# Designing a minibinder against flagellar protein FlgN

The target is the flagellar protein FlgN from Saccharospirillaceae. Its binding site is mostly helical, with a hydrophobic patch bordered by charged and polar side chains.

Target sequence: MQWSDEYEKALEQHLSELLSLGRQMLAALMEEYDALYQREPPSTEVIAQKATLAQKLATTQDAYVAHIKELGDTDLRAALEAQAPRLIPLLDDTKSMLQQCDRHNQINGRLLTRTHLKNQLFGRLLKSHLPEPTYSRGGQMTENSGATLGKA

Starting binder, 92 residues: DRERRERRERARRLLREAEELEKIIDVLIEAAERTDDPEVARALDRIIEELEKRIDELIDEADDLAGDDGMPYIIRRLIYSNPRSIARLLRQ

This is the structural model for those sequences.
């Protein structure tokens, strides 16, 4: 009544896609970790794969956010419990997978920063394309921009 | 609901605190790279590690408070930090 079958199925598809992309990202992050742990640069294939997955995550996140905006201030979990309780495990699995990715991405970023591989990695990474983004370490909730958090 | 909004506001404050600690870590990393004294460098590395643990605690607490509402912010952190790993290396 409140939710159509179409609304429920679209939400399921968004969550399933986020989970699938998260699993692929975790695999790429683990491969990156293995290289960095051995004091080696990650392969250009892993770097390109991560970039592709990030782009797909951005697209799927936009669709997901737009979809859940129709709930207004209603708590998503409460709405799922009332309208589509079978999707609760999918929500939990998706959130858990993305949290694992976030934790591993922090580990890899710190490992990359602290190793004495800067000069070695620099030489290998010049074979790939040079991106221009900036960001703060630590994965805060910021809007993507090239501007610093302060004016300096 | 007011309680849910208050939890989101607290989560955002924790994440801002984590961001400030990251700025401190950036300064400490530069100092550790500049020093010729290995004992000073090791001390700075230990302080950095303690701050990184505190950042992890702040992020974990913020994620717990935000619950499911925090999932888009987790994704956003993942999206933006991954493309920038290469840029950070190339500034060396």
């Amino acid at each position: 009544m409140q939710w159509s079958d179409e609304y429920e199925k679209a939400l399921e598809q968004h969550l399933s896609e986020l989970l699938s992309l998260g699993r692929q990202m975790l695999a790429a992050l683990m491969e990156e970790y293995d290289a960095l742990y051995q004091r080696e640069p990650p392969s250009t294939e892993v770097i390109a794969q991560k970039a592709t997955l990030a782009q797909k995550l951005a697209t799927t996140q936009d669709a997901y956010v737009a979809h859940i905006k129709e709930l207004g201030d209603t708590d998503l979990r409460a709405a799922l419990e009332a309208q589509a309780p079978r999707l609760i495990p999918l929500l939990d699995d998706t959130k858990s997978m993305l949290q694992q990715c976030d934790r591993h991405n922090q580990i890899n970023g710190r490992l990359l920063t602290r190793t004495h591989l800067k000069n070695q990695l620099f030489g290998r990474l010049l074979k790939s394309h040079l991106p221009e983004p900036t960001y703060s370490r630590g994965g805060q909730m910021t809007e993507n921009s090239g501007a610093t958090l302060g004016k300096a | 609901d007011r309680e849910r909004r208050e939890r989101r506001e607290r989560a955002r404050r924790l994440l801002r605190e984590a961001e400030e600690l990251e700025k401190i870590i950036d300064v400490l990393i530069e100092a550790a790279e500049r020093t010729d004294d290995p004992e000073v460098a090791r001390a700075l590395d230990r302080i950095i590690e303690e701050l990184e643990k505190r950042i992890d605690e702040l992020i974990d607490e913020a994620d717990d408070l935000a619950g499911d509402d925090g999932m888009p912010y987790i994704i956003r952190r993942l999206i933006y930090s991954n493309p920038r790993s290469i840029a950070r290396l190339l500034r060396q």

Every structure and binding outcome here comes from computation, with no experimental measurement behind it. Each step edits the running best, initially the starting binder.

## Step 1: p.Arg4Tyr+p.Asp68Glu

Problem: Which direction does predicted binding move with these edits?

Solution: Sharply downward, so both are dropped. Originally, binder Arg4 forms a salt bridge with target Asp75, and binder Asp68 with target Arg77 and Lys95. Tyrosine removes one charge and glutamate extends the other, but the variant cannot be placed reliably, leaving the cause uncertain.

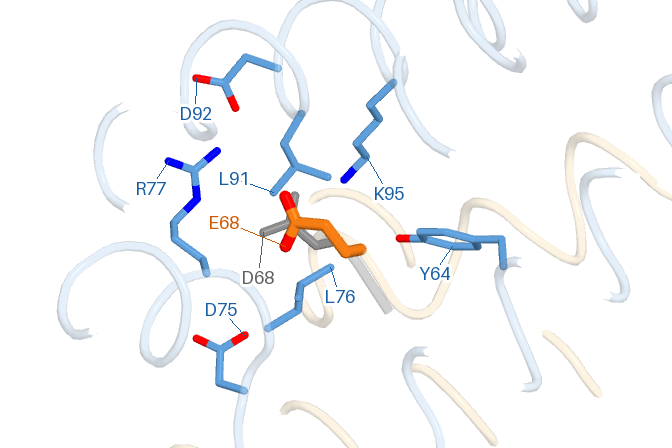
Binder p.Asp68Glu is shown with the old side chain gray, the new one orange, and target residues including Arg77 and Lys95 blue. In every panel, a dashed line is a polar contact in that particular model; only those that persist from model to model count as bonds in the text.

## Step 2: p.Pro72Ala+p.Ile75Val

Problem: Is modelled binding lower or higher after these edits?

Solution: Much lower, and neither is kept. Binder Pro72 rests on target Val65, and binder Ile75 on target Leu18, Gln61 and Leu98. Smaller side chains may underfill this patch, though no dependable structure confirms it.

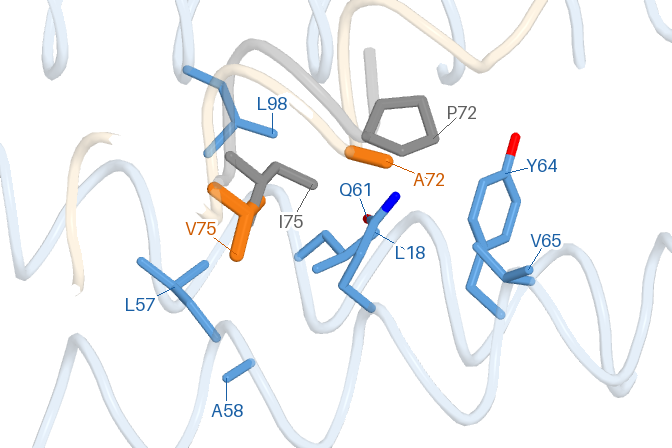
Binder p.Pro72Ala+p.Ile75Val appears with target Leu18, Gln61, Val65 and Leu98.

## Step 3: p.Arg4Lys+p.Asn82Trp

Problem: Does this pair raise, lower or preserve computed binding?

Solution: It lowers it greatly and is discarded. Binder Lys4 only grazes target Asp75, and bulky Trp82 loses asparagine's hydrogen bond to target Lys50. The binder shifts, also giving up contacts with target Arg110 and Thr113.

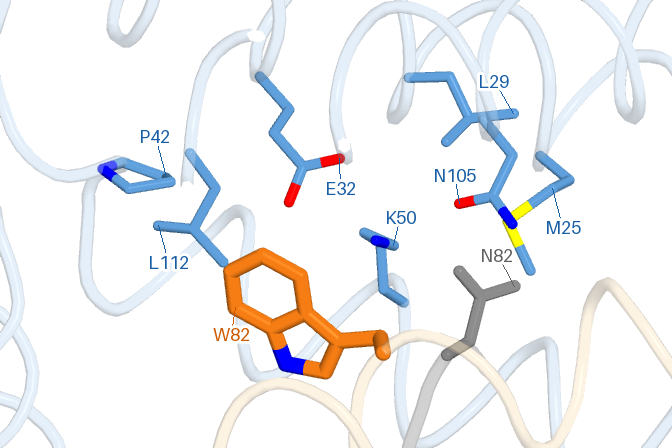
Binder p.Asn82Trp appears with target Met25, Glu32 and Lys50.

## Step 4: p.Asp68Ala+p.Leu90Ala

Problem: Is this variant expected to bind less or more avidly than the running best?

Solution: Far less avidly, so it is set aside. Alanine cannot form the salt bridges of binder Asp68, and offers less surface than binder Leu90 does to target Phe122. Either loss could matter, since the new arrangement is unresolved.

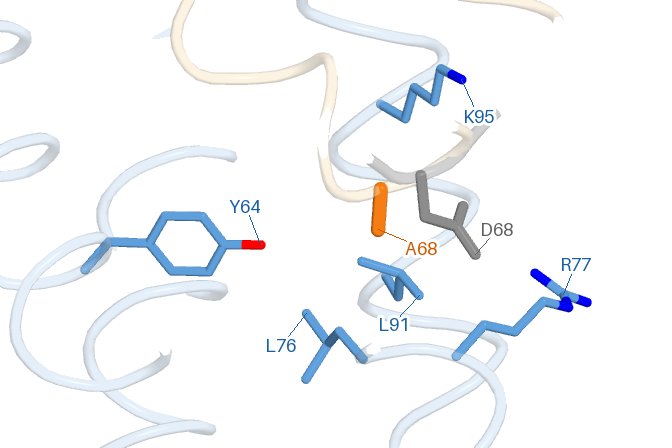
Binder p.Asp68Ala appears with target Arg77 and Lys95.

## Step 5: p.Ile48Met+p.Leu78Tyr

Problem: How does this pair rate for predicted binding?

Solution: Very harmful, most likely, and it is dropped. Binder Ile48 only brushes target Arg114, whereas binder Leu78 sits against target Cys101 and Asn105. Tyrosine might crowd that spot, but the model finds no trustworthy placement.

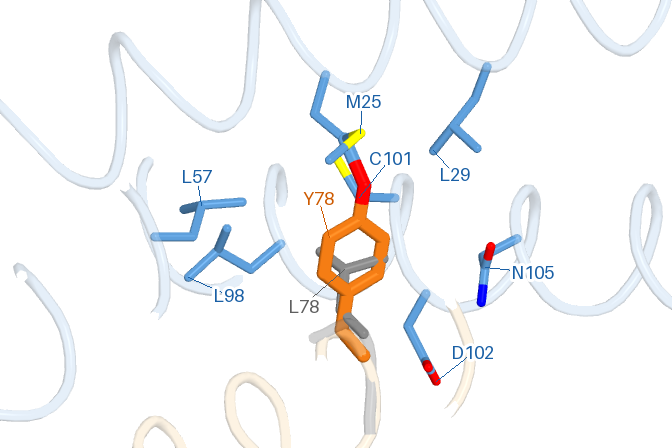
Binder p.Leu78Tyr appears with target Cys101, Asp102 and Asn105.

## Step 6: p.Met71Trp+p.Asn82Glu

Problem: Would this variant hurt the binder's modelled grip?

Solution: Yes, severely, so it is discarded. Flexible binder Met71 fits among target Tyr64, Thr94 and Lys95, where tryptophan may be too bulky. Binder Glu82 could in principle pair with target Lys50, but no reliable complex emerges.

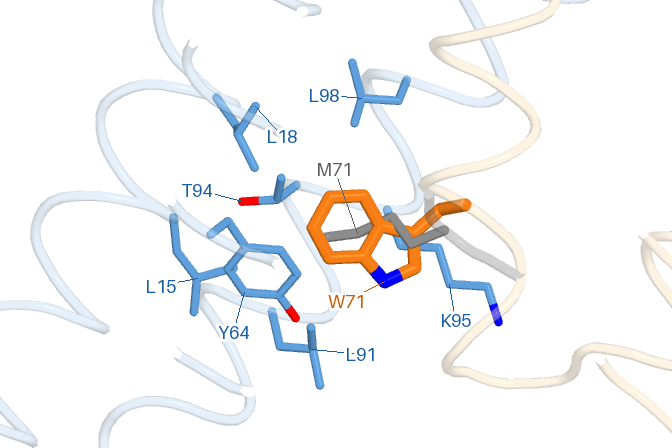
Binder p.Met71Trp appears with target Tyr64, Thr94 and Lys95.

## Step 7: p.Glu33Gln+p.Ile48Met+p.Asp68Arg

Problem: Which way do these edits move computed binding?

Solution: Steeply downward, and none is kept. Binder Glu33 loses the charge that pairs with target Lys118, while binder Asp68 turns positive beside target Arg77 and Lys95. Binder Ile48 is peripheral. Repulsion is plausible, though the variant's position is uncertain.

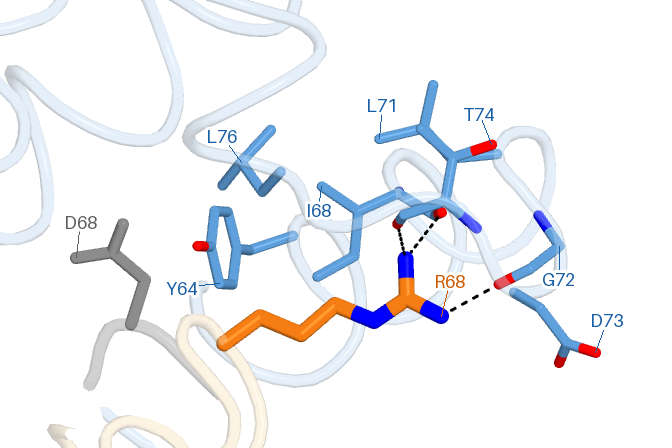
Binder p.Asp68Arg appears with target Tyr64, Asp73 and Leu76.

## Step 8: p.Glu49Lys+p.Gln92Arg

Problem: Is predicted binding lower or higher after this pair?

Solution: Higher, making this the running best. Binder Lys49 lies against target Arg114, as glutamate does, and binder Arg92 loses glutamine's faint contact with target Phe122. Neither explains the gain directly. The binder does shift, bringing its Ala32 onto target Leu117, its Asp45 against target Arg114, and its Glu33 into a backbone hydrogen bond with target Arg124.

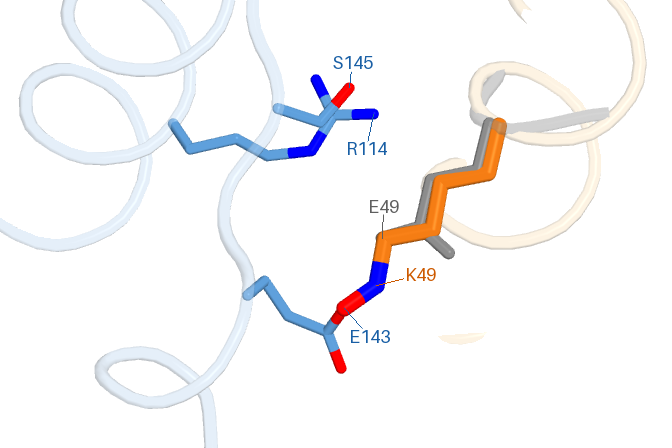
Binder p.Glu49Lys appears near target Arg114, with the old binder laid onto the new pose.

## Step 9: p.Met71Phe+p.Ser85Asn

Problem: Do these edits raise, lower or preserve modelled binding?

Solution: They lower it and are dropped. Binder Phe71 adds contacts with target Leu18, Leu91 and Leu98, and binder Asn85 settles on target Leu112. However, the binder moves, pulling its Ile75 off target Leu18 and its Ala32 off target Leu117. The ring may gain contacts at its neighbours' expense.

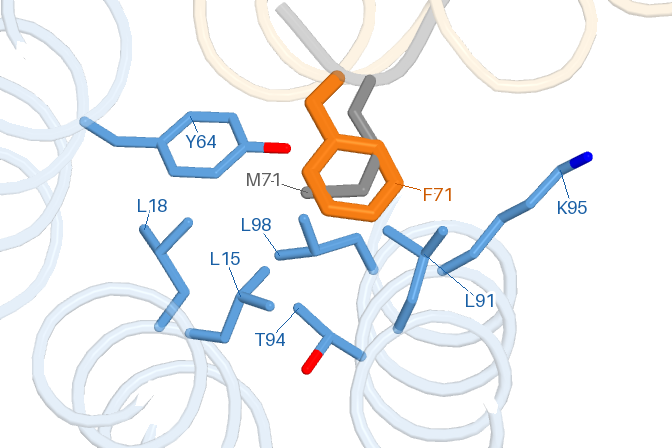
Binder p.Met71Phe appears with target Leu18, Tyr64, Leu91 and Leu98.

## Step 10: p.Ile29Tyr+p.Met71Phe+p.Asn82Ser

Problem: Is this variant predicted to bind less or more avidly than the running best?

Solution: Much less avidly, so it is discarded. Binder Tyr29 keeps the contact with target Thr113, and binder position 82 stays marginal. Binder Phe71 again reaches extra leucines, and again the binder shifts, losing the contacts gained in step 8.

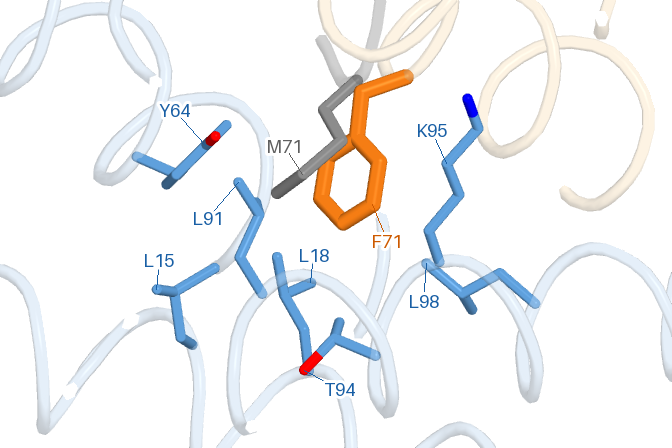
Binder p.Met71Phe appears with target Leu15, Leu18 and Tyr64.

## Step 11: p.Glu30Trp+p.Ala41Met

Problem: How do these edits rate for computed binding?

Solution: Neutral, most likely, so the running best stands. Binder position 30 has no lasting target contact either way. Binder Met41 reaches target Leu117 and Leu121, which alanine does not, without a net benefit for the pair.

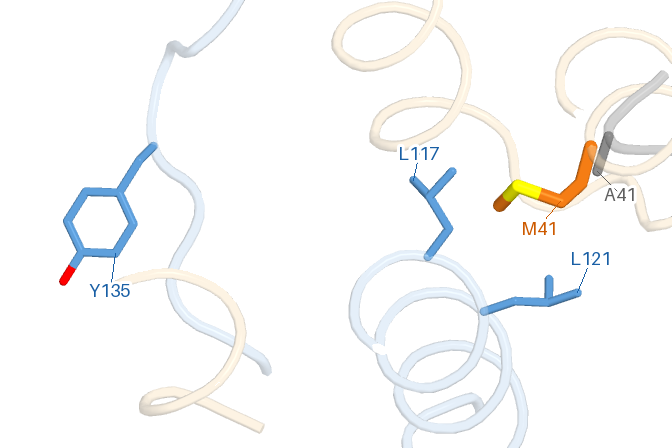
Binder p.Ala41Met appears with target Leu117 and Leu121.

## Step 12: p.Glu52Asp+p.Leu90Phe

Problem: Would this pair hurt the binder's predicted grip?

Solution: Yes, it would weaken it, and neither edit is kept. Binder Asp52 adds a salt bridge to target Arg110, and binder Phe90 finds target Pro42. Meanwhile, binder Asp45 loses its salt bridge and packing with target Arg114, which may outweigh those gains.

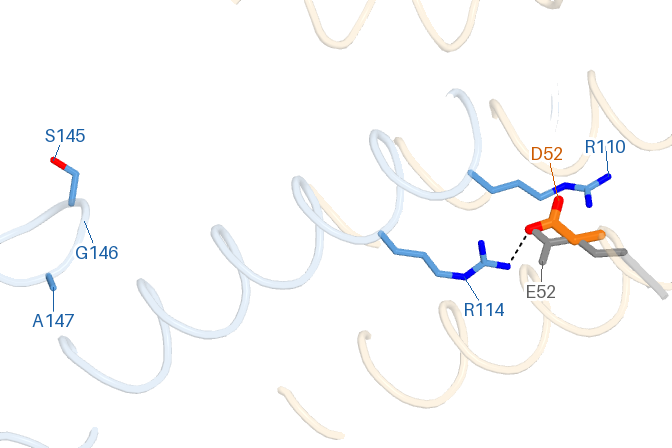
Binder p.Glu52Asp appears with target Arg110 and Arg114.

## Step 13: p.Ala41Ile+p.Ile86Ser+p.Leu89Ile

Problem: Which direction does modelled binding take with these edits?

Solution: Upward, and all three carry forward. Binder Ile41 newly meets target Gln120 and Leu121, while binder Pro38, Arg42 and Asp45 gain target Leu125, Leu121 and Leu117, respectively. Binder position 86 stays marginal, and position 89 lets go of target Leu112 and His116. Closer packing along the binder's second helix is a plausible cause, though no edit is tested alone.

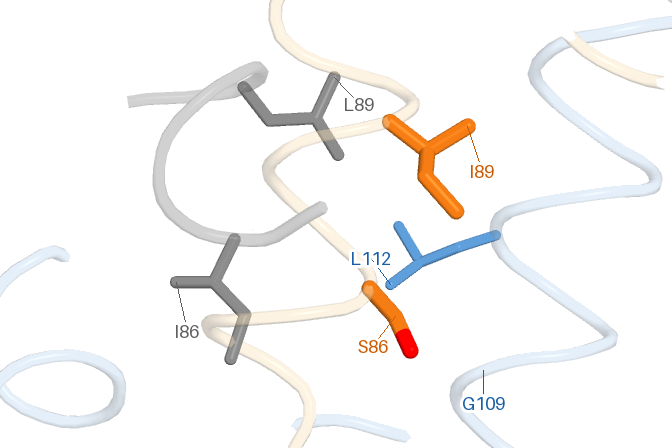
Binder p.Ile86Ser+p.Leu89Ile appears near target Gly109 and Leu112, with the old binder laid onto the new pose.

## Step 14: p.Asp1Ser+p.Ser85Asn

Problem: Is computed binding lower or higher after this pair?

Solution: Higher, and both join the running best. Binder position 1 only skims target Asp73 before and after. Binder Asn85, unlike the shorter serine, hydrogen-bonds to the backbone and side chain of target Asn105 and rests on target Leu112. This suggests that asparagine helps, and that the loss in step 9 reflects Phe71 or the different background.

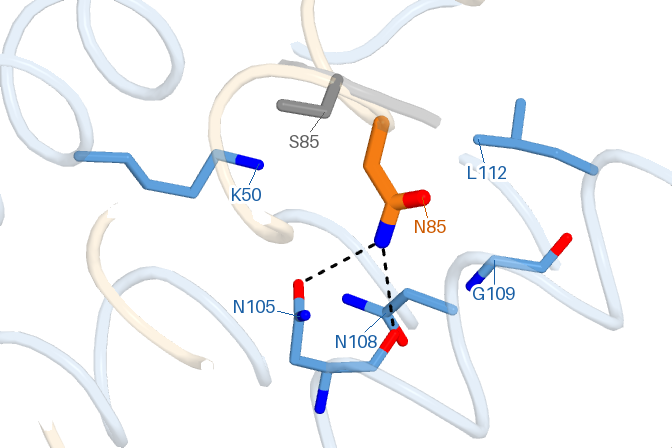
Binder p.Ser85Asn appears with target Asn105 and Leu112.

## Step 15: p.Asp36Lys+p.Asp68Glu

Problem: Does this pair raise, lower or preserve predicted binding?

Solution: It lowers it and is dropped. Binder Lys36 forfeits aspartate's salt bridge to target Arg124. Binder Glu68 still pairs with target Arg77, but loses the bridge to Lys95 and approaches the target's acidic Asp75 and Asp92. Both edits appear to worsen charge matching.

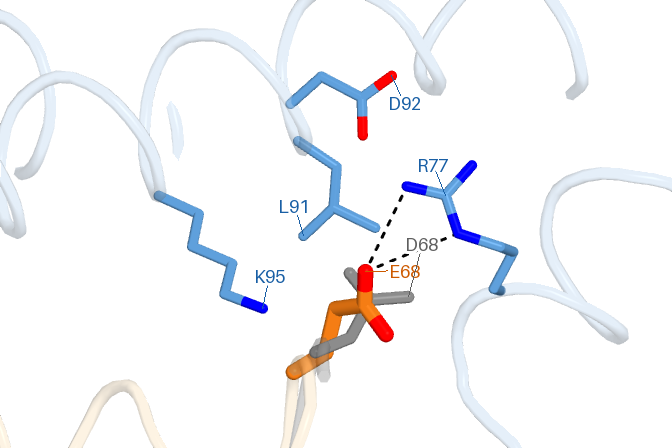
Binder p.Asp68Glu appears with target Arg77, Asp92 and Lys95.

## Step 16: p.Asp68Gln+p.Arg88Met

Problem: Is this variant expected to bind less or more avidly than the running best?

Solution: Far less avidly, so it is set aside. Binder Gln68 trades aspartate's salt bridges for a hydrogen bond to target Asp92 and contact with Leu91. Binder Met88 lies against target Leu112, Thr113 and His116, but lacks arginine's hydrogen bonds to target Gly109 and Thr113. Added packing seems a poor substitute for these polar links.

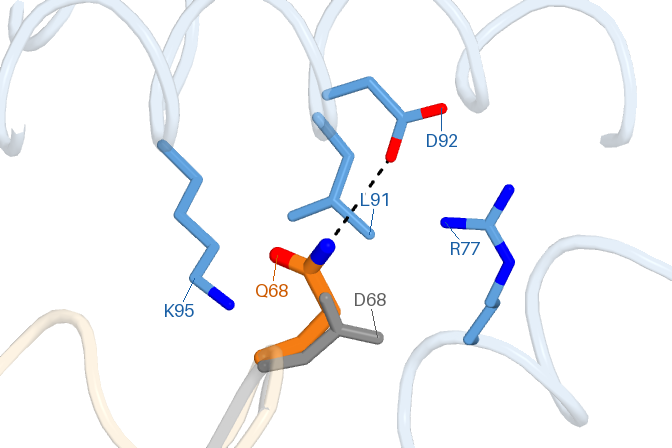
Binder p.Asp68Gln appears with target Arg77, Leu91, Asp92 and Lys95.

## Step 17: p.Ile75Thr+p.Arg77Ser

Problem: How does this pair rate for modelled binding?

Solution: Very harmful, most likely, and it is discarded. Binder Thr75 hydrogen-bonds to target Gln61 but loses hydrophobic contact with target Leu18 and Leu98. Binder Ser77 replaces a salt bridge to target Asp102 with a hydrogen bond. Either exchange could be costly.

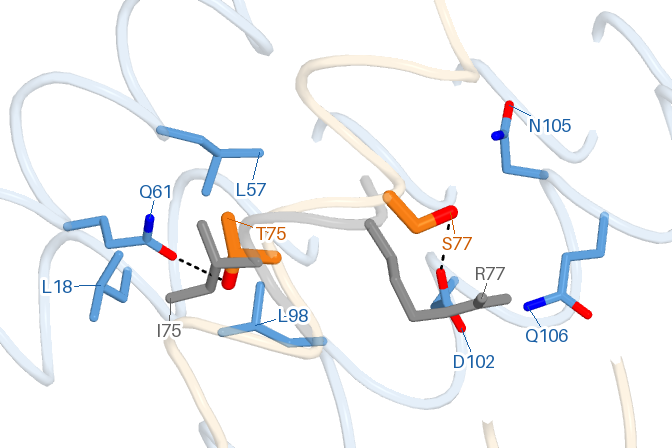
Binder p.Ile75Thr+p.Arg77Ser appears with target Leu18, Gln61, Leu98 and Asp102.

## What FlgN wants from a binder

The overall best design comes from step 14, with far better predicted binding than the start. It carries p.Asp1Ser+p.Ala41Ile+p.Glu49Lys+p.Ser85Asn+p.Ile86Ser+p.Leu89Ile+p.Gln92Arg.

Final sequence: SRERRERRERARRLLREAEELEKIIDVLIEAAERTDDPEVIRALDRIIKELEKRIDELIDEADDLAGDDGMPYIIRRLIYSNPRNSARILRR

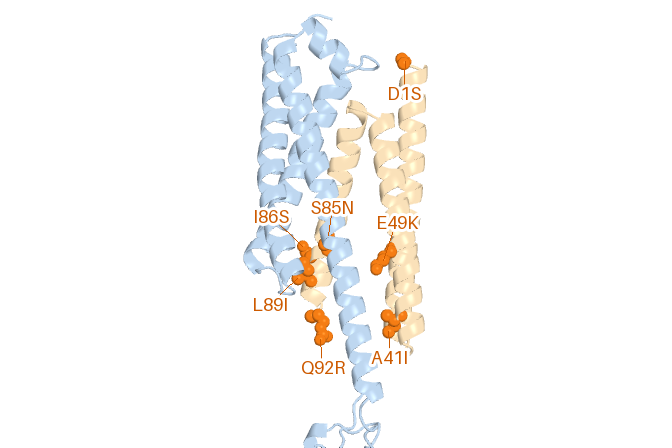
The final complex shows the target pale blue, the binder pale orange, and side chains that differ from the start as orange spheres.

Because the edits come in groups, preferences at single positions are inferences. The predictions favor medium-sized hydrophobic side chains on the binder's third helix, with Met71, Ile75 and Leu78 covering target Leu18, Tyr64, Leu98 and Cys101. They also favor binder Ile41 against target Leu121, and an amide at binder position 85 facing target Asn105.

Around this core, they favor matched charges: binder Asp68 with target Arg77 and Lys95, binder Arg4 and Arg77 with target Asp75 and Asp102, and binder Asp36, Asp45, Glu52 and Asp56 with the target's arginines. Binder Arg88 supplies further hydrogen bonds. They disfavor aromatic rings at binder positions 71 and 78, smaller side chains at 75, and every tested replacement for Asp68, even glutamate.